The target is a nucleotide-binding universal stress protein of the UspA family from Nocardioides.

Target sequence: MSVIVVGVDGSETAAQAASTAAGLASALGTSLHVVSAFPTGTPGPTDATGPTSRDTAEELALTTAGALRSAYPDLTVNSDAEPGKPAEALVNAAETAGATLIVIGNKRVQGVSRILGSVAVDVVRKAPCDVYIAHTTG

Starting minibinder sequence: EISAEEAARRIVAMLEPGEELVFRVYLDSEVQPSDPSLRFRVSPEEAPRLLERNGARILSREKLPGRPPYRDFLALVIER

Folding the sequences together gives this model.
Amino acid sequence: MSVIVVGVDGSETAAQAASTAAGLASALGTSLHVVSAFPTGTPGPTDATGPTSRDTAEELALTTAGALRSAYPDLTVNSDAEPGKPAEALVNAAETAGATLIVIGNKRVQGVSRILGSVAVDVVRKAPCDVYIAHTTG
Amino acid sequence: EISAEEAARRIVAMLEPGEELVFRVYLDSEVQPSDPSLRFRVSPEEAPRLLERNGARILSREKLPGRPPYRDFLALVIER
């Protein structure tokens, strides 16, 4: 069975990406693996929005997976906390799971439809598989 | 087994408006793939045209080194 991997960080953009990923997994007959990254080194003051510990990342991924299972009762959804920067965590999780698709959210600035965030660029460069970019402007 | 044209159509149909796929086309096509997916069946020169003909818009294209054991590839960012 093929696996789709999606990253979550507590933002609304990532939550919508997870919902999109669940819909894709359901439609394609794959399982879904929800991953939340947590830092392992000295945190930089500019790393603001995601979980800051393994426990927080684990809780976020688990809560997200639970919500998706409720929405898609027949979908196999797994969750995990993965150490490292967000892009590295997603890529490593995708390699471990043998994923065929990584789903990430990308918040677009109003009127500029082609700006990719730094996480998205890093994932595209390093991914072992195709990358689906969910757009969350609403 | 489906044709390359039909495979491209299905890939484009997967996209929702405002969403993008980074589609990978391997630069070394001499190795026969174990997976019959489109990325192994078309050249980097043919893939953008095939996808556009089937409703995709190519937002960007970039050659990237593959992370071993994966081969180098052309990354096509596409939208519906």

All structures and effects on binding described here are computational predictions, not measurements.

## Mutant 1

Compared with the starting design, the binder carrying L21R, L59Q and L64Y shows a predicted loss of affinity. All three leucines sit in strands, with L21 against target Y132, L59 against target R114 and L64 against target R125. More polar side chains may pack less well there, but the mutant cannot be placed reliably, so the cause stays open.

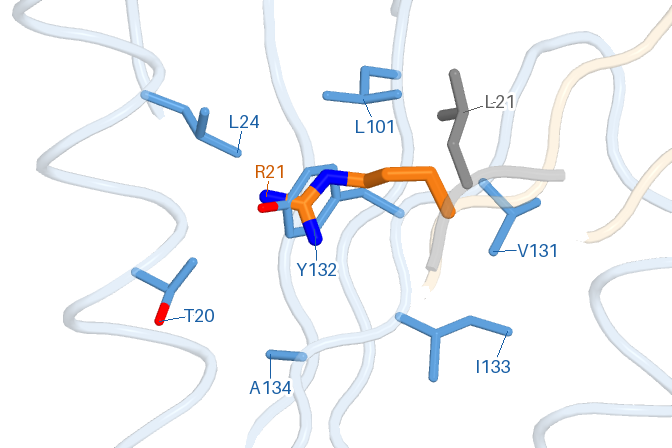
L21R overlaid on the earlier pose near target L101 and Y132, with the old side chain gray, the new one orange and target residues blue. Throughout, dashed lines are the polar contacts of just the one model drawn; only those that persist from model to model count as bonds in the text.

## Mutant 2

Following E16D and E19L, the binder is expected to bind far less tightly than the starting design. Both loop glutamates hydrogen-bond to target Y132, E16 through its backbone, and E19 also rests on target Y132 and A134. A leucine side chain cannot hydrogen-bond, which may matter, although the mutant's position is too uncertain to confirm this.

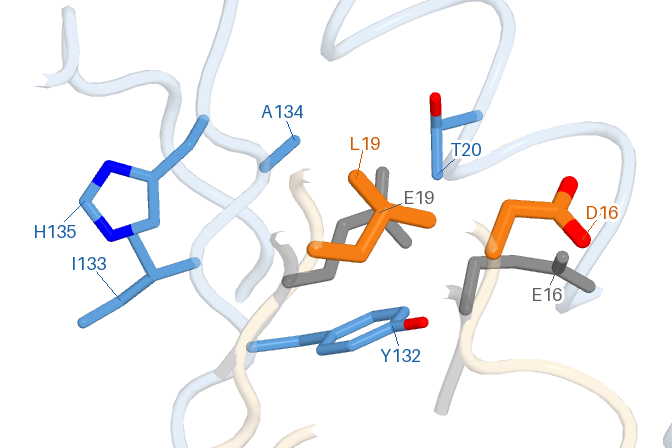
E19L and E16D near target Y132, A134 and H135.

## Mutant 3

By the model's reckoning, the mutant with P36S and L64R is a stronger binder than the starting design. Where L64 leans on target R125, R64 hydrogen-bonds to the backbone of target V124, a job that suits arginine's long reach. Loop residue S36 brushes target S2, whereas proline has no steady contact. Binder G18 and R67 also gain hydrogen bonds, to target R108 and the K126 backbone respectively. Either substitution could be responsible, and both carry forward in the best design so far.

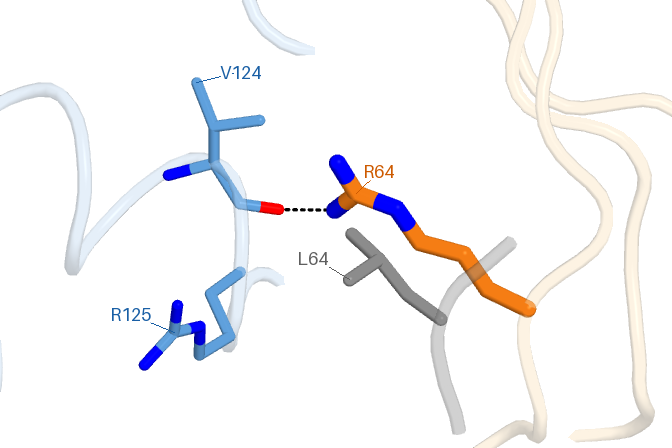
L64R beside target V124 and R125.

## Mutant 4

With M14W, F23H and R64W, predicted engagement of the target wanes relative to the best design so far. In the binder's helix, W14 turns light contact into packing against target L24, A27 and L28. In the first strand, H23 hydrogen-bonds to target D130, which phenylalanine only grazes. However, W64 trades the bond to target V124 for packing on target R125, and binder E16 loses its bond to target Y132. These losses may outweigh the gains.

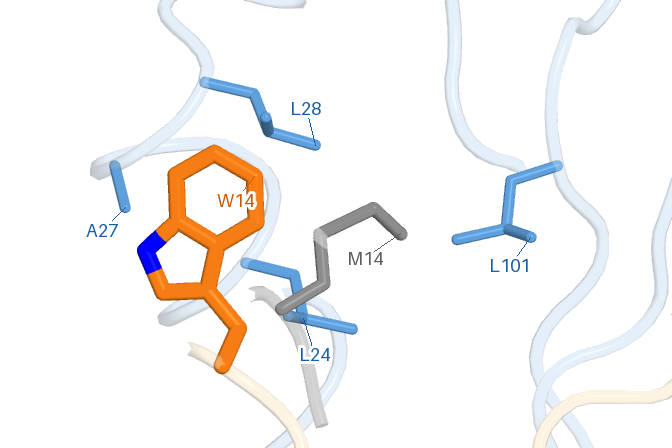
M14W among target L24, A27, L28 and L101.

## Mutant 5

Compared with the best design so far, the binder carrying E20Y, V22Y and Y26P shows lower computed affinity. Positions 20 and 22, in the first strand, keep their backbone pairing with target I133 and V131. Y20 packs against target I133 but gives up glutamate's salt bridge to target R114 and hydrogen bond to target H135. P26 loses a faint contact with target P128, and proline generally suits strands poorly. The effects cannot be separated here.

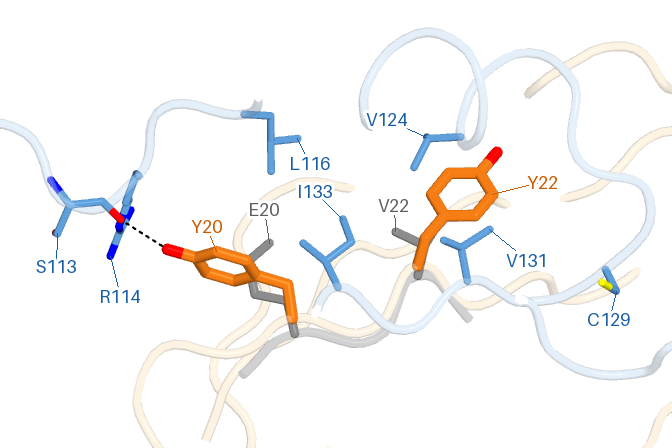
E20Y and V22Y near target R114, V124, V131 and I133.

## Mutant 6

After Y26I, D35H and R67Y, the binder is predicted to hold the target less tightly than the best design so far. Loop residue Y67 lies against target K126 but lacks arginine's bond to that backbone and its salt bridge to target E95. H35 meets target G98 instead of grazing T100, and I26 leaves target P128. The binder shifts and loses more hydrogen bonds elsewhere than it gains, plausibly adding to the cost.

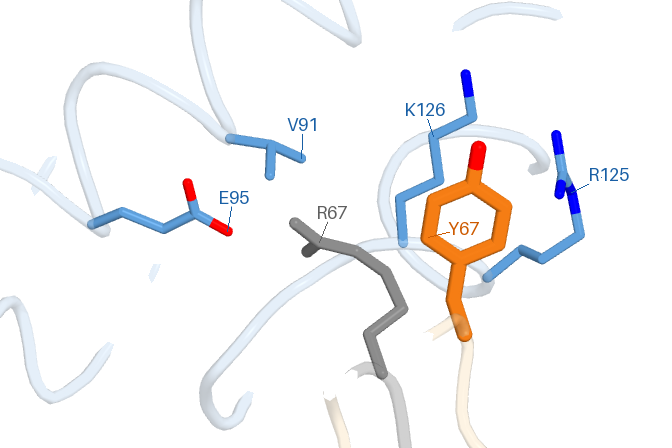
R67Y near target E95 and K126.

## Mutant 7

The model rates E20K a weaker binder than the best design so far. Backbone pairing with target I133 survives, but the links to target R114 and H135 go, as does binder G18's bond to target R108. Lysine probably sits poorly near the positive R114, and new contacts between binder E19 and target H135 apparently do not compensate.

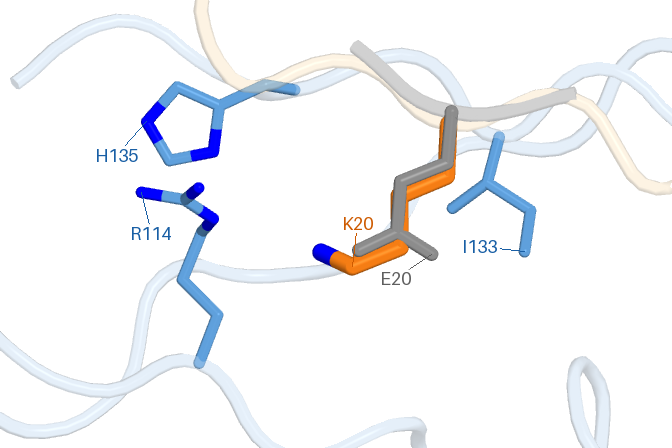
E20K near target R114, I133 and H135.

## Mutant 8

With Y26F, modelled engagement falls below that of the best design so far. Removing the hydroxyl from this strand residue ends a glancing contact with target P128. So small a change in contacts does not readily explain the result.

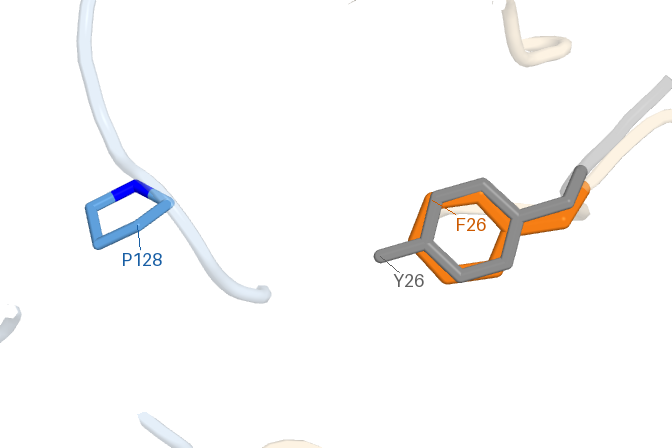
Y26F beside target P128.

## Mutant 9

Against the best design so far, the binder carrying L15A and L21F loses predicted affinity. Both leucines pack against target Y132. F21 still does, but the short A15 in the loop hardly reaches it. The binder shifts, gaining contact with target A27 and L28 while losing hydrogen bonds to target Y132, R108 and H135. The leucine pair may help set its position.

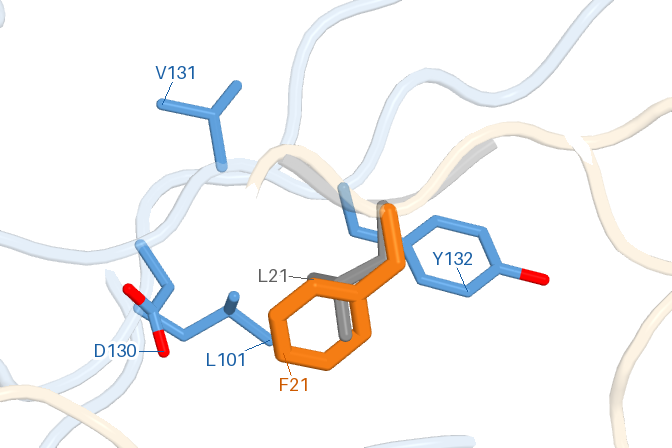
L21F near target L101 and Y132.

## Mutant 10

Following E19G and Y26R, binding is expected to be looser than in the best design so far. Glycine has no side chain to replace E19's hydrogen bond to target Y132 or its packing on Y132 and A134, and it may also loosen the loop. R26 loses the light touch on target P128. Either substitution could contribute.

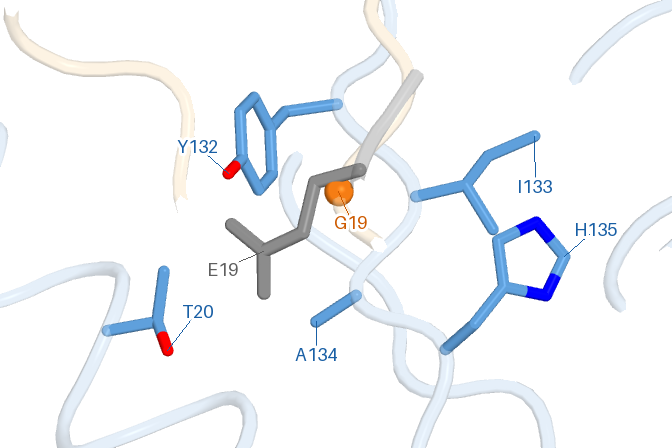
E19G near target Y132, I133 and A134.

## Mutant 11

By the model's estimate, L21I is a far weaker binder than the best design so far. Isoleucine still contacts target Y132, but the binder shifts, bringing its helix against target G23, A27 and L28. Binder E16 and R24 lose their hydrogen bonds to target Y132 and P128, respectively. Isoleucine branches closer to the backbone than leucine, so shape seems to matter here beyond hydrophobicity.

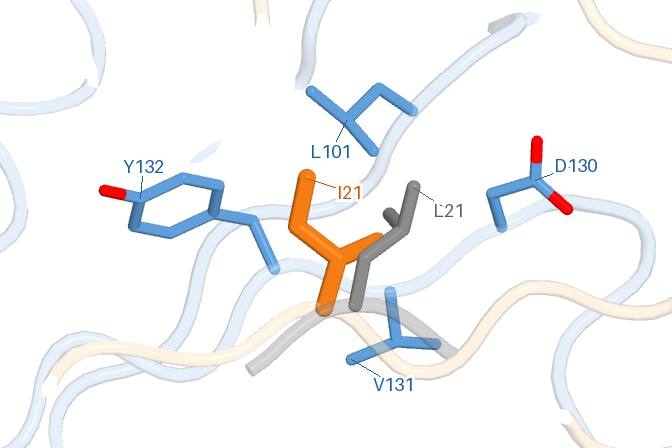
L21I near target L101, V131 and Y132.

## Mutant 12

With L15P, L21M and R24L, predicted engagement drops sharply from the best design so far. In the first strand, binder R24 hydrogen-bonds to the backbone of target A127 and P128, lies along P128 and C129, and bonds to target D130 through its own backbone. Its replacement merely skims target V131. Packing on target Y132 also fades at positions 15 and 21, and the binder docks differently, perhaps because two anchors weaken together.

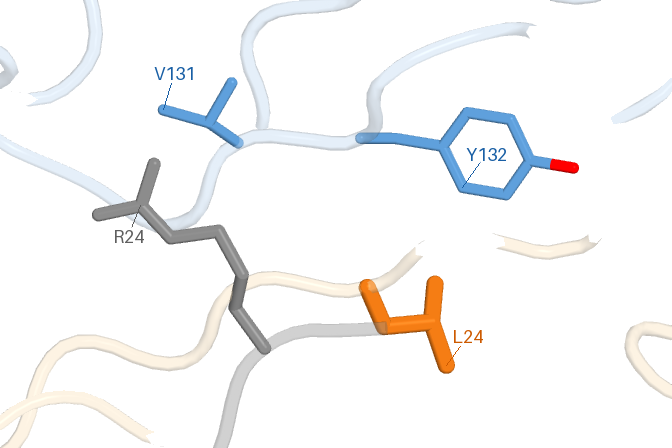
R24L near target V131 and Y132, with the old binder overlaid on the new pose.

## Mutant 13

Relative to the best design so far, the binder carrying M14A, R24A and D35T shows a large loss of computed affinity. Binder M14 and D35 touch the target only lightly, so removing the arginine that grips target A127 to C129 is the likeliest cause. This remains an inference, as three residues change and no dependable pose emerges.

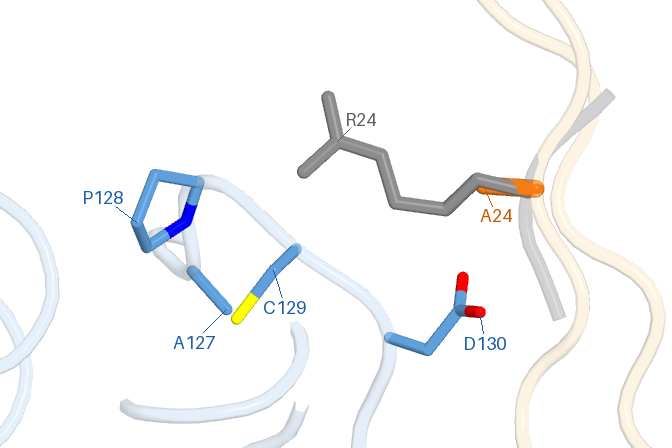
R24A overlaid on the earlier pose near target A127, P128, C129 and D130.

## Mutant 14

After E20Y alone, the binder is predicted to bind less tightly than the best design so far. As in mutant 5, tyrosine settles against target I133 but gives up target R114 and H135, and binder G18 loses its bond to target R108. This substitution is therefore enough for a decline without that mutant's other two.

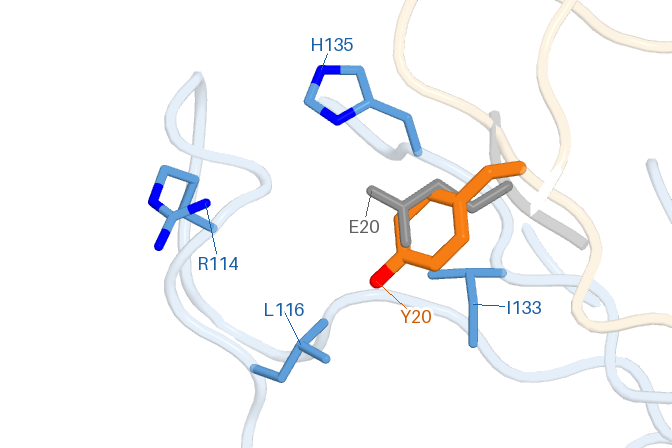
E20Y near target R114, L116, I133 and H135.

## Mutant 15

The model judges D35P a far stronger binder than the best design so far. Aspartate in this loop scarcely meets target T100, whereas proline's backbone accepts a hydrogen bond from it. Binder F23 also packs more closely against target D130. Proline may hold the loop in a suitable shape, and removing a negative charge near D130 may help. P35 joins the best design so far.

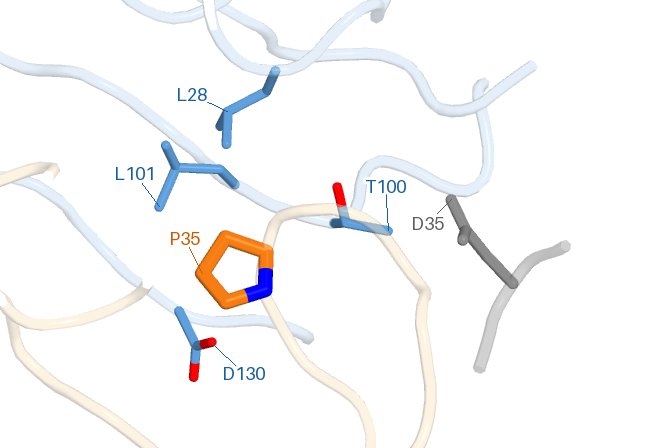
D35P near target T100, L101 and D130, with the old binder overlaid on the new pose.

## Mutant 16

With F23K, computed engagement weakens relative to the best design so far. Lysine keeps the packing on target D130 and adds a salt bridge to it. Meanwhile, binder R24 and P35 lose hydrogen bonds to target P128 and T100, and binder Y70 leaves target P128. The new charge pair apparently does not repay these losses.

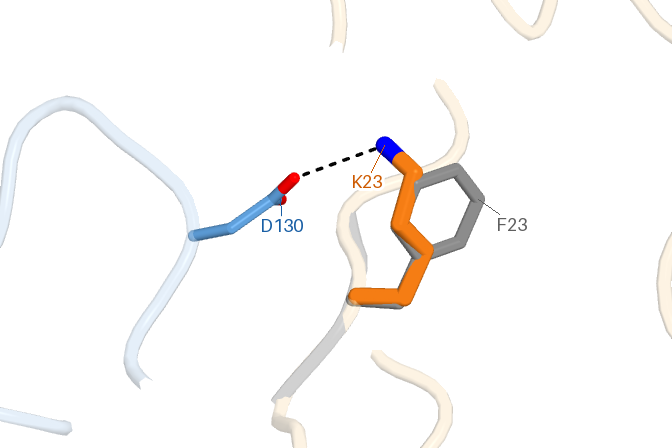
F23K beside target D130.

## Mutant 17

Compared with the best design so far, the binder carrying E20F shows about the same predicted affinity. Phenylalanine loses the salt bridge to target R114, keeps the backbone pairing and packs against target L116 and I133. Contact with L116, which neither tyrosine nor lysine makes, may offset the loss, although those mutants also lack P35. E20 is retained.

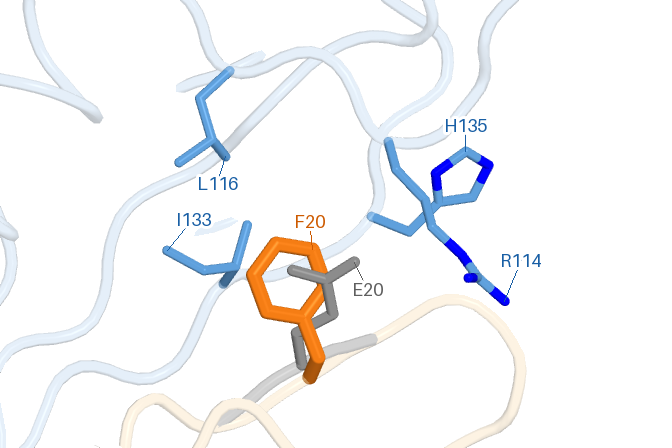
E20F near target R114, L116 and I133.

## Mutant 18

Following F23K, S37G and Y70R, the binder is expected to bind more tightly than the best design so far. K23 again forms a salt bridge with target D130. G37 gives up a strand serine's hydrogen bond to target S2, and loop residue R70 only grazes target P128, where tyrosine packs. This time binder P35 keeps its bond to target T100 and gains packing on L101, while binder E79 pairs with target R114. Since F23K alone is unfavorable, one or both companions must matter, perhaps by letting the binder settle around the lysine. All three are kept.

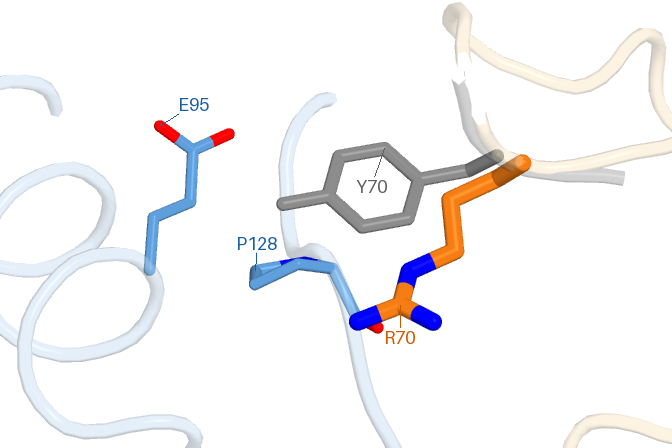
Y70R near target E95 and P128.

## Final design

Mutant 18 is the best overall, with far stronger predicted binding than the start. It carries F23K, D35P, P36S, S37G, L64R and Y70R.

Final sequence: EISAEEAARRIVAMLEPGEELVKRVYLDSEVQPSPSGLRFRVSPEEAPRLLERNGARILSREKRPGRPPRRDFLALVIER

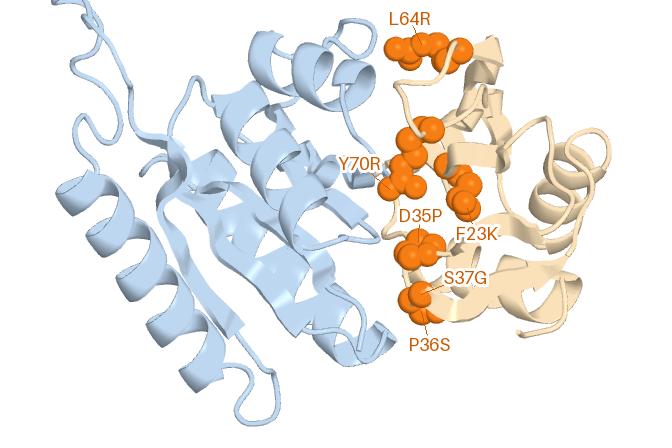
The final complex, with the target pale blue, the binder pale orange and side chains that differ from the start as orange spheres.

## What the target wants

The predictions favor a binder strand whose backbone pairs with target I133 and V131 through positions 20 and 22. Around target Y132, they favor leucines at binder positions 15 and 21 and a hydrogen-bonding glutamate at 19. Arginines at 24, 64 and 67 reach the target backbone from R125 to A127. Position 20 suits glutamate, for target R114, or phenylalanine, for target L116 and I133. Proline at 35, beside target T100, gives the clearest gain from a single substitution, while lysine at 23 is favored only in the combination with G37 and R70.

The predictions argue against isoleucine at 21, lysine or tyrosine at 20 and phenylalanine at 26, so even conservative substitutions need care. Replacing binder E19 or R24 also looks costly, though that evidence comes only from combined substitutions.